Editing a minibinder against a Brevibacterium DUF222 protein

The surface our binder covers runs across helices, strands and loops of a DUF222 domain-containing protein from Brevibacterium, mixing greasy side chains with charged ones. The binder is a helical miniprotein of 92 residues. Nothing here is measured in a lab: structures and outcomes alike are computed predictions.

The target: MVRKVKMMVTVTESEFDKASAAAHEALEAFRAANSRRDKATEDLHRLQCLAVFKYLTPGPDGEEWEIETECGRRAGHEGDHDERATVETVHDATFESLVNDRGRFGMEAARAGSEFDEAQEALAALECGDTTSSALGCCLRLGHDGDHVCPTHIEIVA

The starting binder: MSKEEKIFKIFFRIIINYLKSDKRLNKIFEKFLKKKGLGNLFKQLQELLNEYYESSDLNLRKAIKFVLKILYKKAKKEFFFILFLFKRFEIQ

Each step edits the working design, meaning the best binder so far, and is compared with it.

Do N17M and S56E strengthen or weaken the complex with the target? They are predicted to do neither, so the working design stays. In the binder's first helix, methionine 17 keeps asparagine's contact with the target's F30 and the backbone hydrogen bond to R37, and also reaches A109 and A110. Loop residue 56 gives up a hydrogen bond to the target's R31, and the glutamate rests on L27, near the like charge of E28. A gain and a loss may be cancelling.

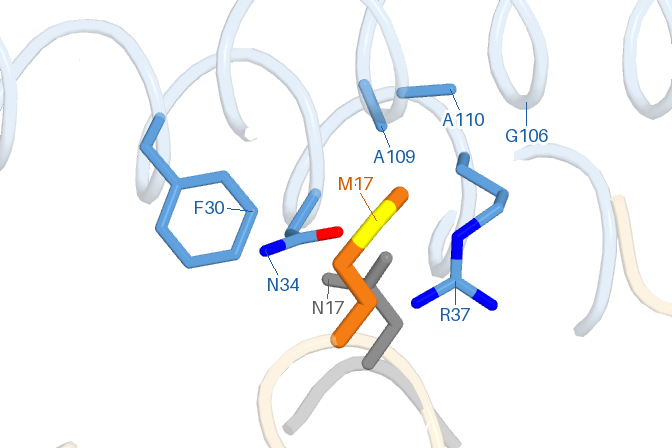
N17M near the target's F30, R37, A109 and A110, with the old side chain gray, the new one orange and target residues blue. The close-ups each come from a single predicted structure, whose polar contacts are dashed; some don't hold up in repeat predictions, and the text doesn't count them.

How does the variant with R61E and F89I bind compared with the working design? About equally well, the model predicts, and it is set aside. Arginine 61, in the fourth helix, lies against the target's F116, D117 and Q120. Glutamate hydrogen-bonds to Q120 but leaves F116 and puts a negative charge beside D117. Loop residue 89 touches the target's E83 either way. A positive charge at 61 seems dispensable.

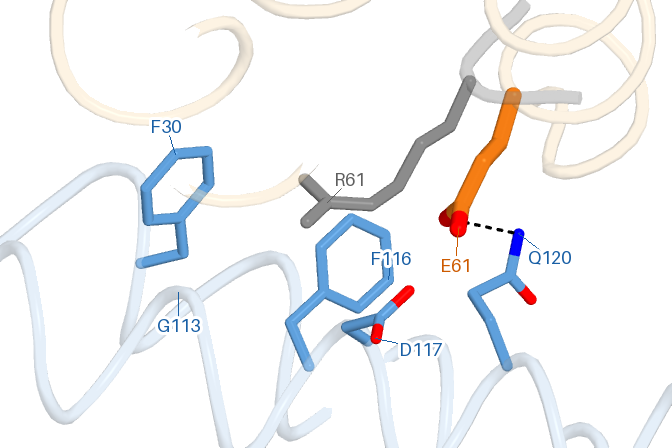
R61E beside the target's F116, D117 and Q120.

What is your verdict on L33F with R61Y: help, hindrance or neither? A predicted help, and both edits enter the working design. Tyrosine 61 keeps the contacts with the target's F116 and Q120 and hydrogen-bonds to D117. A ring tipped with a hydroxyl plausibly suits this half greasy, half polar spot. Position 33, in the second helix, has no lasting target contact before or after, though it could matter through the fold, so the credit cannot be divided.

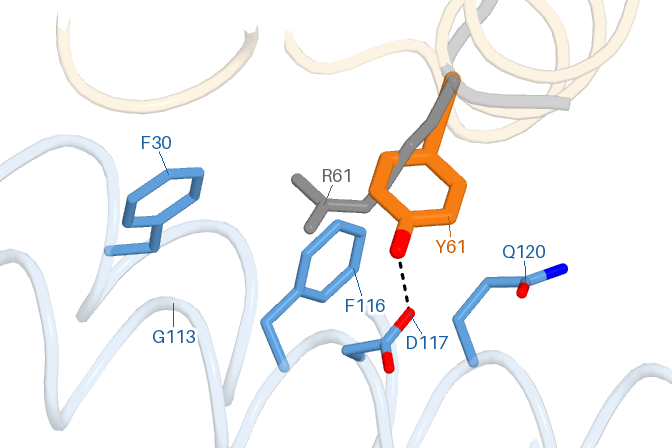
R61Y among the target's F116, D117 and Q120.

Do L58M and K62N make the complex stronger or weaker? Much weaker, by prediction, and both are dropped. In the fourth helix, methionine 58 retains leucine's contacts with the target's H24, L27 and F116, losing A23. Lysine 62 forms a salt bridge with the target's E127, whereas the shorter, neutral asparagine only grazes it. The broken bridge is the likelier cause, although the edits come together.

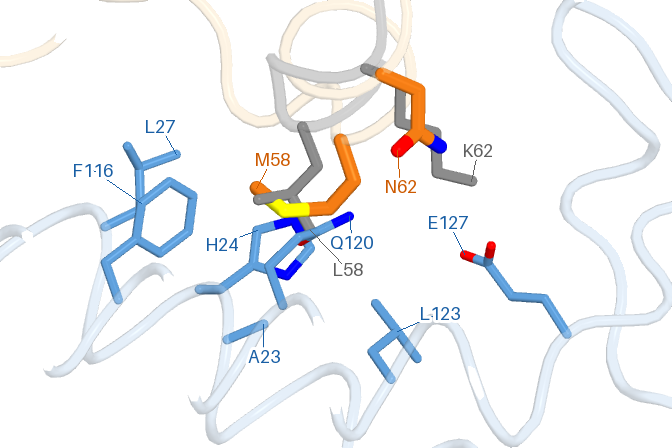
L58M and K62N with the target's A23, H24, L27, F116 and E127.

How does a binder carrying R13Q, Y52F and E78P compare? It is predicted to bind more tightly, and becomes the working design. In the first helix, glutamine 13 gives up arginine's hydrogen bond to the target's S114 and only brushes the surface. In the third, residue 52 sheds its hydroxyl and touches the target's F116 as well as L27. Proline 78 removes a loop charge that sat near the target's acidic D61. The binder's K65 also gains a salt bridge to the target's D117. Better greasy packing and less repulsion could both contribute, but no edit is isolated.

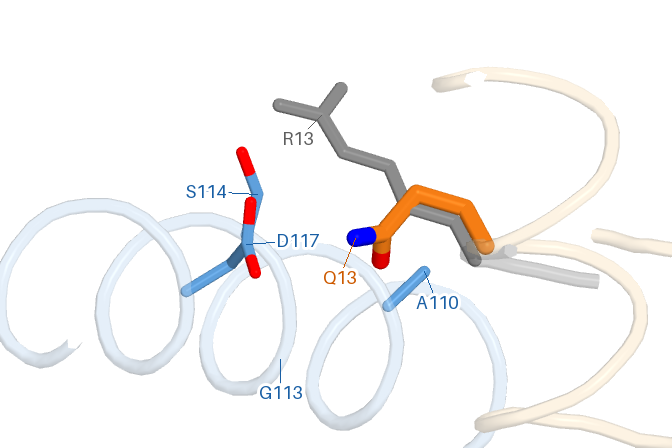
R13Q near the target's A110, G113, S114 and D117.

Are L19G, L58F and F89L a help, a hindrance or neither? Neither, really, in the prediction, so we keep none. Leucine 58 now touches the target's H24 and F116, and phenylalanine extends that to A23, L27 and L123. Residue 89 loses the target's E83, while residue 19, in the first helix, stays clear of the target in both forms. A wider footprint need not mean a better design.

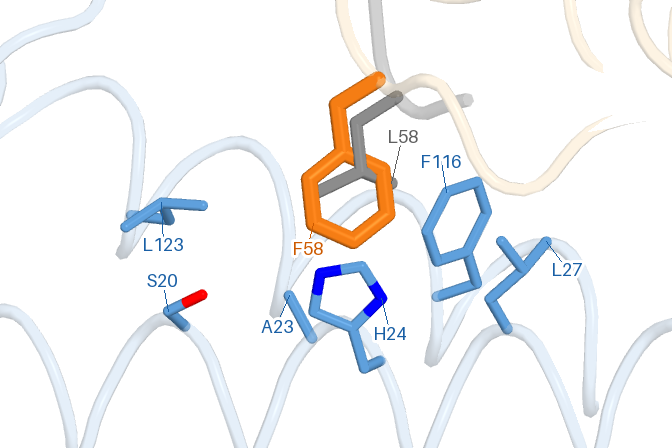
L58F among the target's A23, H24, L27, F116 and L123.

Does L58F, paired with S56G, strengthen or weaken the complex? Again the prediction is neither, and the working design stands. The ring spreads over the same target residues as before. Glycine 56 loses serine's hydrogen bond, which in this design goes to the target's E28. The patch around 58 apparently has room for a larger hydrophobic side chain, without clearly rewarding it.

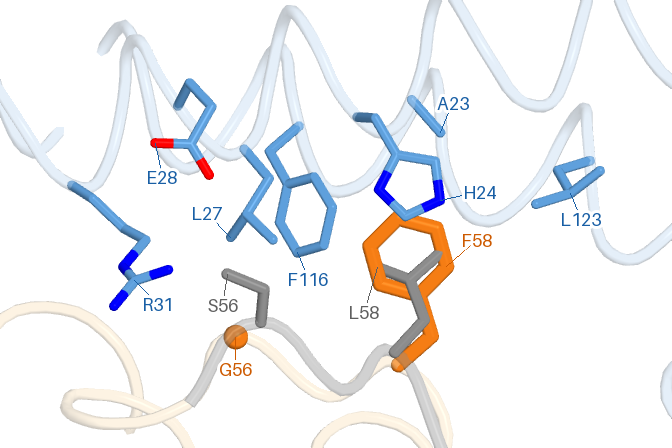
L58F and S56G with the target's H24, L27, E28, R31 and F116.

How does the variant with I28L and A63Q bind beside the working design? Much the same, by prediction, and it is not kept. In the second helix, leucine 28 settles against the target's W65, which isoleucine only skims. In the fourth, glutamine 63 keeps alanine's contact with the target's L136, adds H153 and hydrogen-bonds to the backbone of T152. Meanwhile the binder's Q44 loses its hold on the target's E155 and I156, perhaps offsetting these gains.

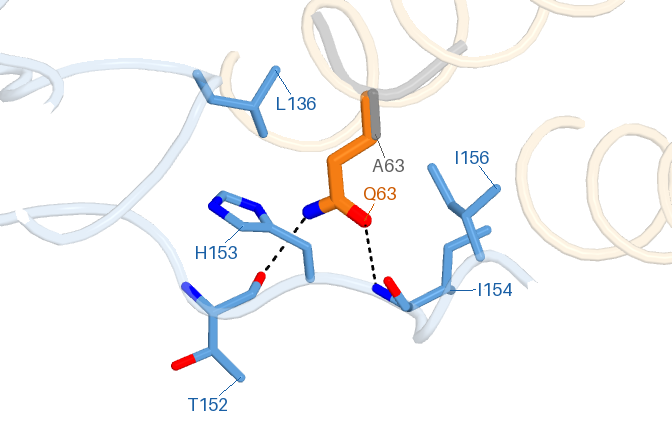
A63Q beside the target's L136, T152 and H153.

What would you say of R24H, L58K and Y61Q: help or hindrance? A large predicted hindrance, and all are discarded. Histidine 24, in the second helix, gains contacts with the target's E68, T69 and E70, where arginine hardly engages. Glutamine 61 keeps the hydrogen bond to the target's D117 but has no ring. Lysine 58 leaves the target's H24 and F116 and touches only L123. A charge in that largely greasy patch is a likely cost, and the lost ring may be another.

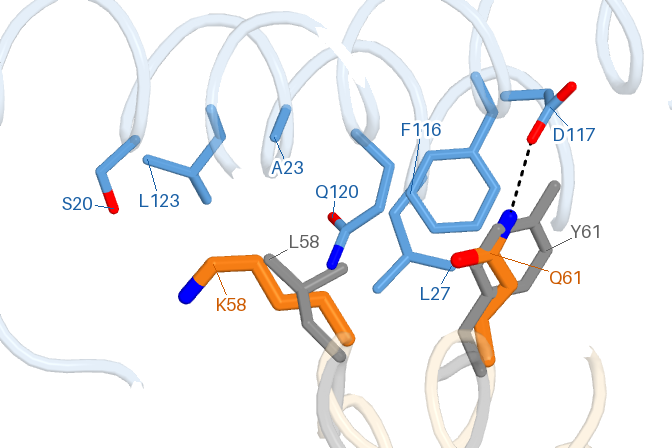
L58K and Y61Q with the target's F116, D117, Q120 and L123.

Do L58M and Q92N tighten or loosen the complex? They are expected to do neither, and the working design is unchanged. Methionine 58 covers the target's A23 and L27 along with H24 and F116. The binder's last residue, 92, only skims the target's G103 and M107 either way. Since methionine is tolerated here, the earlier large loss points more firmly to K62N, though the surrounding design has changed since then.

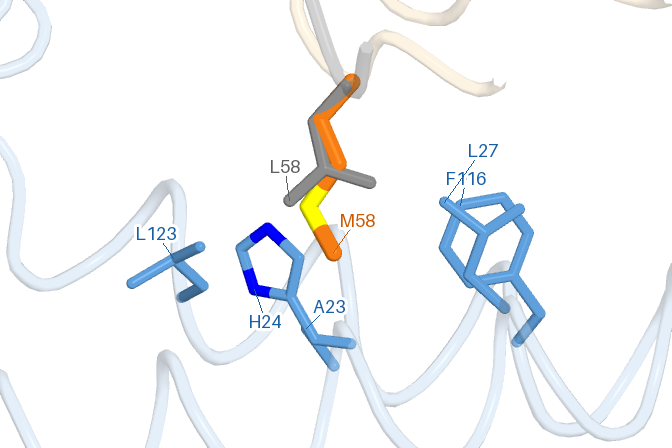
L58M among the target's A23, H24, L27 and F116.

How does the variant with F52E, F66L and F81Y bind by comparison? Far more weakly, the model predicts, and it is dropped. Before the edits, the binder's F52 lies on the target's L27 and F116, its F66 (fourth helix) on A135, L136 and I156, and its F81 (fifth helix) on P60 and W65. The variant cannot be placed reliably, so we have no new contacts to read. Adding a charge, shrinking a ring and adding a hydroxyl could each disturb these hydrophobic sites.

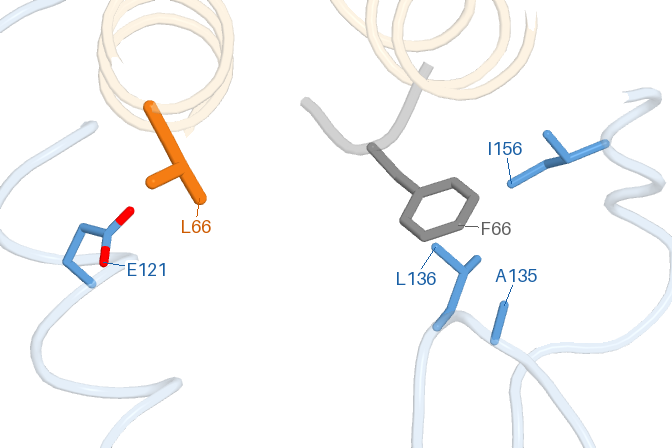
F66L, laid onto the earlier design's pose, near the target's A135, L136 and I156.

Your verdict on Q44E with F80T: help, hindrance or neither? Neither, as computed, so they are left behind. Glutamine 44, in the third helix, hydrogen-bonds to the backbone of the target's E155 and leans on I156, while glutamate keeps only a glancing touch. Threonine 80, in the fifth helix, meets the target's P60 more closely than phenylalanine does. The hydrogen bond from 44 looks expendable.

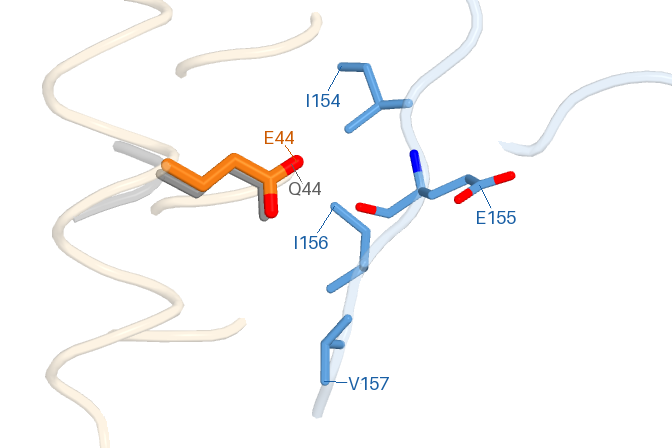
Q44E beside the target's E155, I156 and V157.

Do K31I and F89H strengthen or weaken the complex? The prediction shows no real change, and neither is adopted. Residue 31, in the second helix, rests on the target's W65 as lysine or isoleucine, which suggests that the carbon chain matters more than the charge. Histidine 89 leaves the target's E83 and just brushes R84, another sign that this position is permissive.

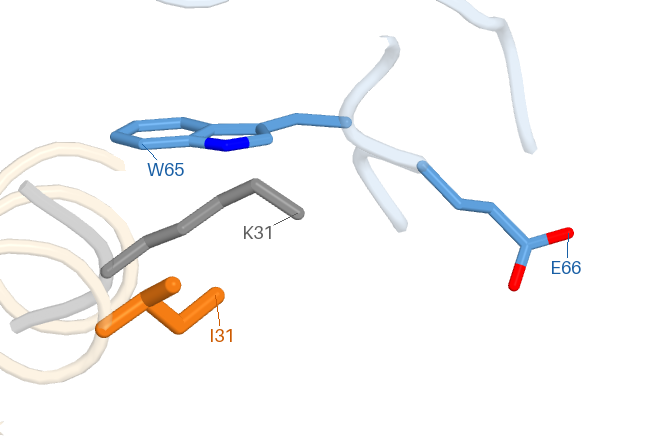
K31I beside the target's W65 and E66.

How does a binder with Q13R, N59H and A63K fare against the working design? It is predicted to bind more weakly, and is set aside. Arginine 13 only grazes the target's S114. In the fourth helix, histidine 59 adds the target's C139 to the existing contact with P151, while lysine 63 moves from L136 to I154. Glutamine was tolerated at 63, so lysine's charge among greasy residues is a better suspect than its size, but the other edits may share the blame.

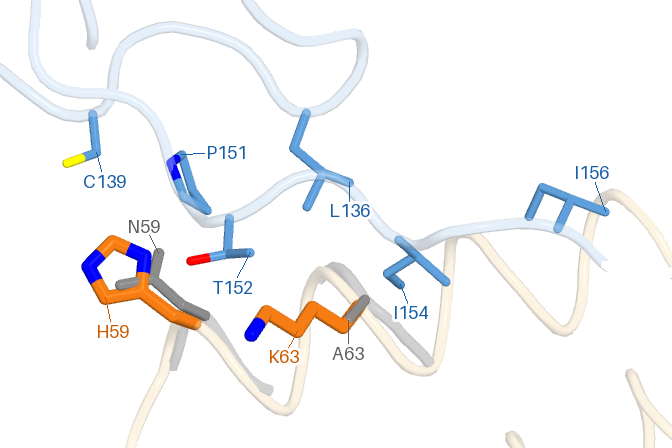
A63K and N59H with the target's L136, C139, P151 and I154.

Are Q13R, F32Y and Y61R a help or a hindrance? A large hindrance, by prediction, and none is kept. Arginine 13 regains its hydrogen bond to the target's S114. In the second helix, residue 32 lies on the target's P60 and W65 with or without the hydroxyl. Arginine 61 still touches the target's F116 and Q120 and forms a salt bridge with D117, while the binder's K65 loses its own. The two may compete for that acid, but the contacts hardly explain so large a drop.

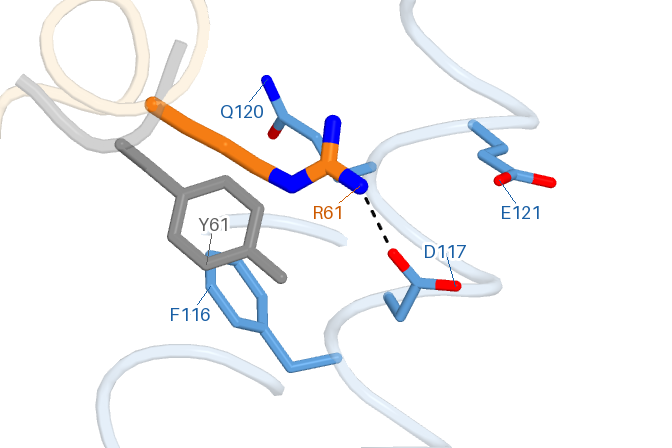
Y61R near the target's F116, D117, Q120 and E121.

Do L58G and Y61R strengthen or weaken the complex? They are predicted to weaken it greatly, so the working design remains. Glycine removes the side chain that covers the target's H24 and F116, and arginine replaces the ring that lies on F116, D117 and Q120. The model finds no dependable placement for this variant. Both edits disturb the packing around the target's F116, which suggests that this patch anchors the binder.

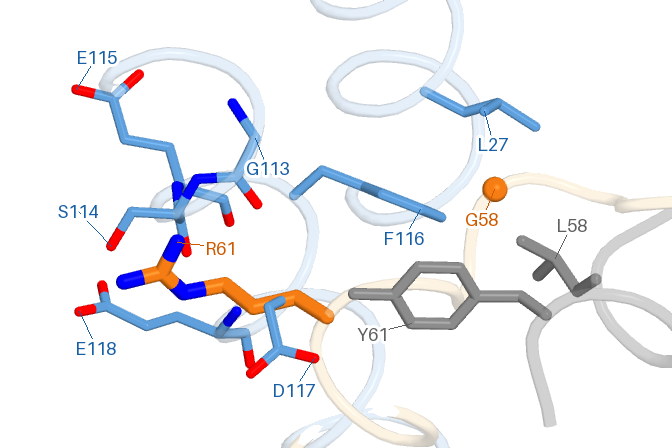
Y61R and L58G, laid onto the earlier design's pose, near the target's L27, F116 and D117.

How does the variant with L58F and F81L bind in comparison? More weakly, the model predicts, and it is not retained. Phenylalanine 58 makes its familiar broad contact with the target's A23, H24, L27, F116 and L123. Leucine 81 keeps the target's P60 but loses W65. Since L58F has twice appeared without a penalty, the likely cost is losing the ring-to-ring contact at 81.

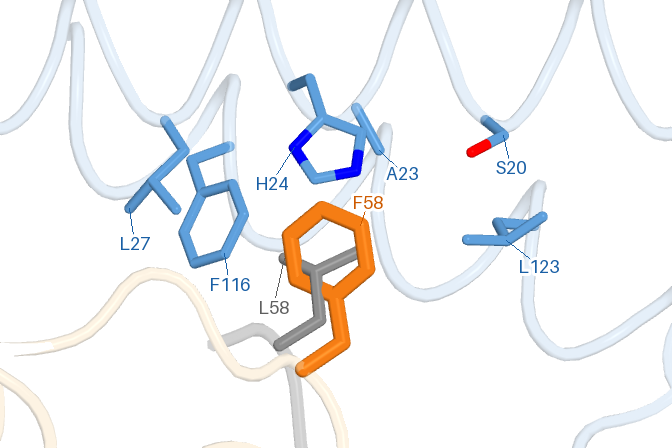
L58F with the target's A23, H24, L27, F116 and L123.

And Y18D, Q44Y and R88N: help, hindrance or neither? Neither, according to the prediction, and the working design holds. In the first helix, aspartate 18 forms a salt bridge with the target's R37, which tyrosine only brushes. Tyrosine 44 keeps the hydrogen bond to the backbone of the target's E155. In the fifth helix, asparagine 88 loses arginine's hydrogen bond to the target's Y55 and salt bridge with E83. One bridge may be standing in for the other.

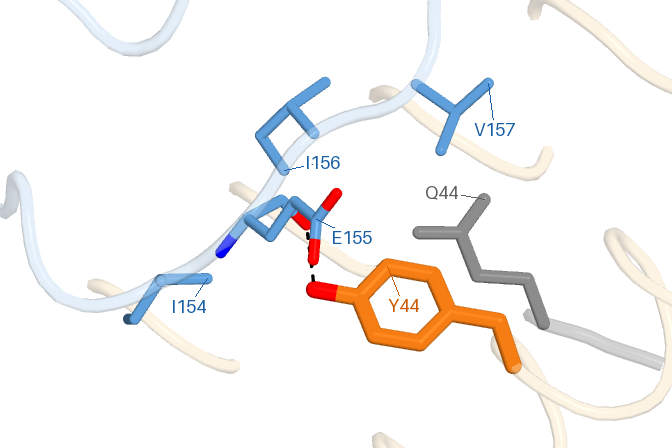
Q44Y beside the target's I154, E155 and I156.

The best design overall carries R13Q, L33F, Y52F, R61Y and E78P. It is predicted to bind far better than the starting binder, with a confidently modelled interface.

Its sequence: MSKEEKIFKIFFQIIINYLKSDKRLNKIFEKFFKKKGLGNLFKQLQELLNEFYESSDLNLYKAIKFVLKILYKKAKKPFFFILFLFKRFEIQ

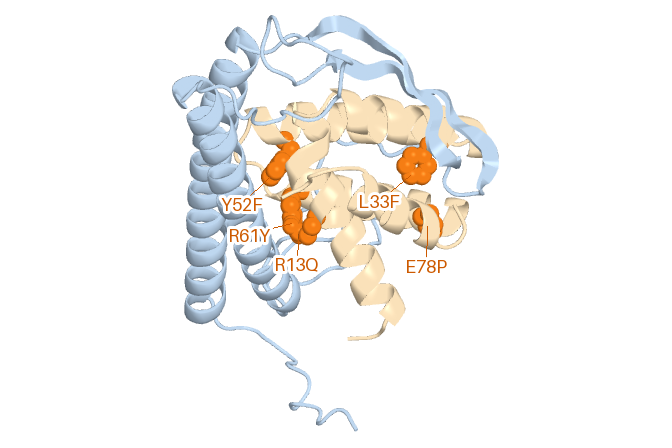
The final complex, with the target pale blue, the binder pale orange and the side chains that differ from the start as orange spheres.

So what does this target want? The predictions favor covering its H24, L27 and F116 with hydrophobic side chains: phenylalanine at binder position 52, and leucine, methionine or phenylalanine at 58. Beside them they favor tyrosine at 61, reaching the target's D117, and lysines at 62 and 65, paired with its E127 and D117. The best design also sets F66 against the target's A135, L136 and I156, and F32 and F81 against P60 and W65, with the ring at 81 appearing especially worth keeping. Binder positions 44, 56 and 89 accept varied side chains.

The predictions argue against a charge at 52, lysine or glycine at 58, lysine at 63, losing the lysine at 62, and returning to arginine at 13 or 61. These warnings all come from combined edits, so each remains an inference. Extra contacts often leave the outcome unchanged, and what the predictions favor most is keeping the greasy patches covered and the neighboring charges matched.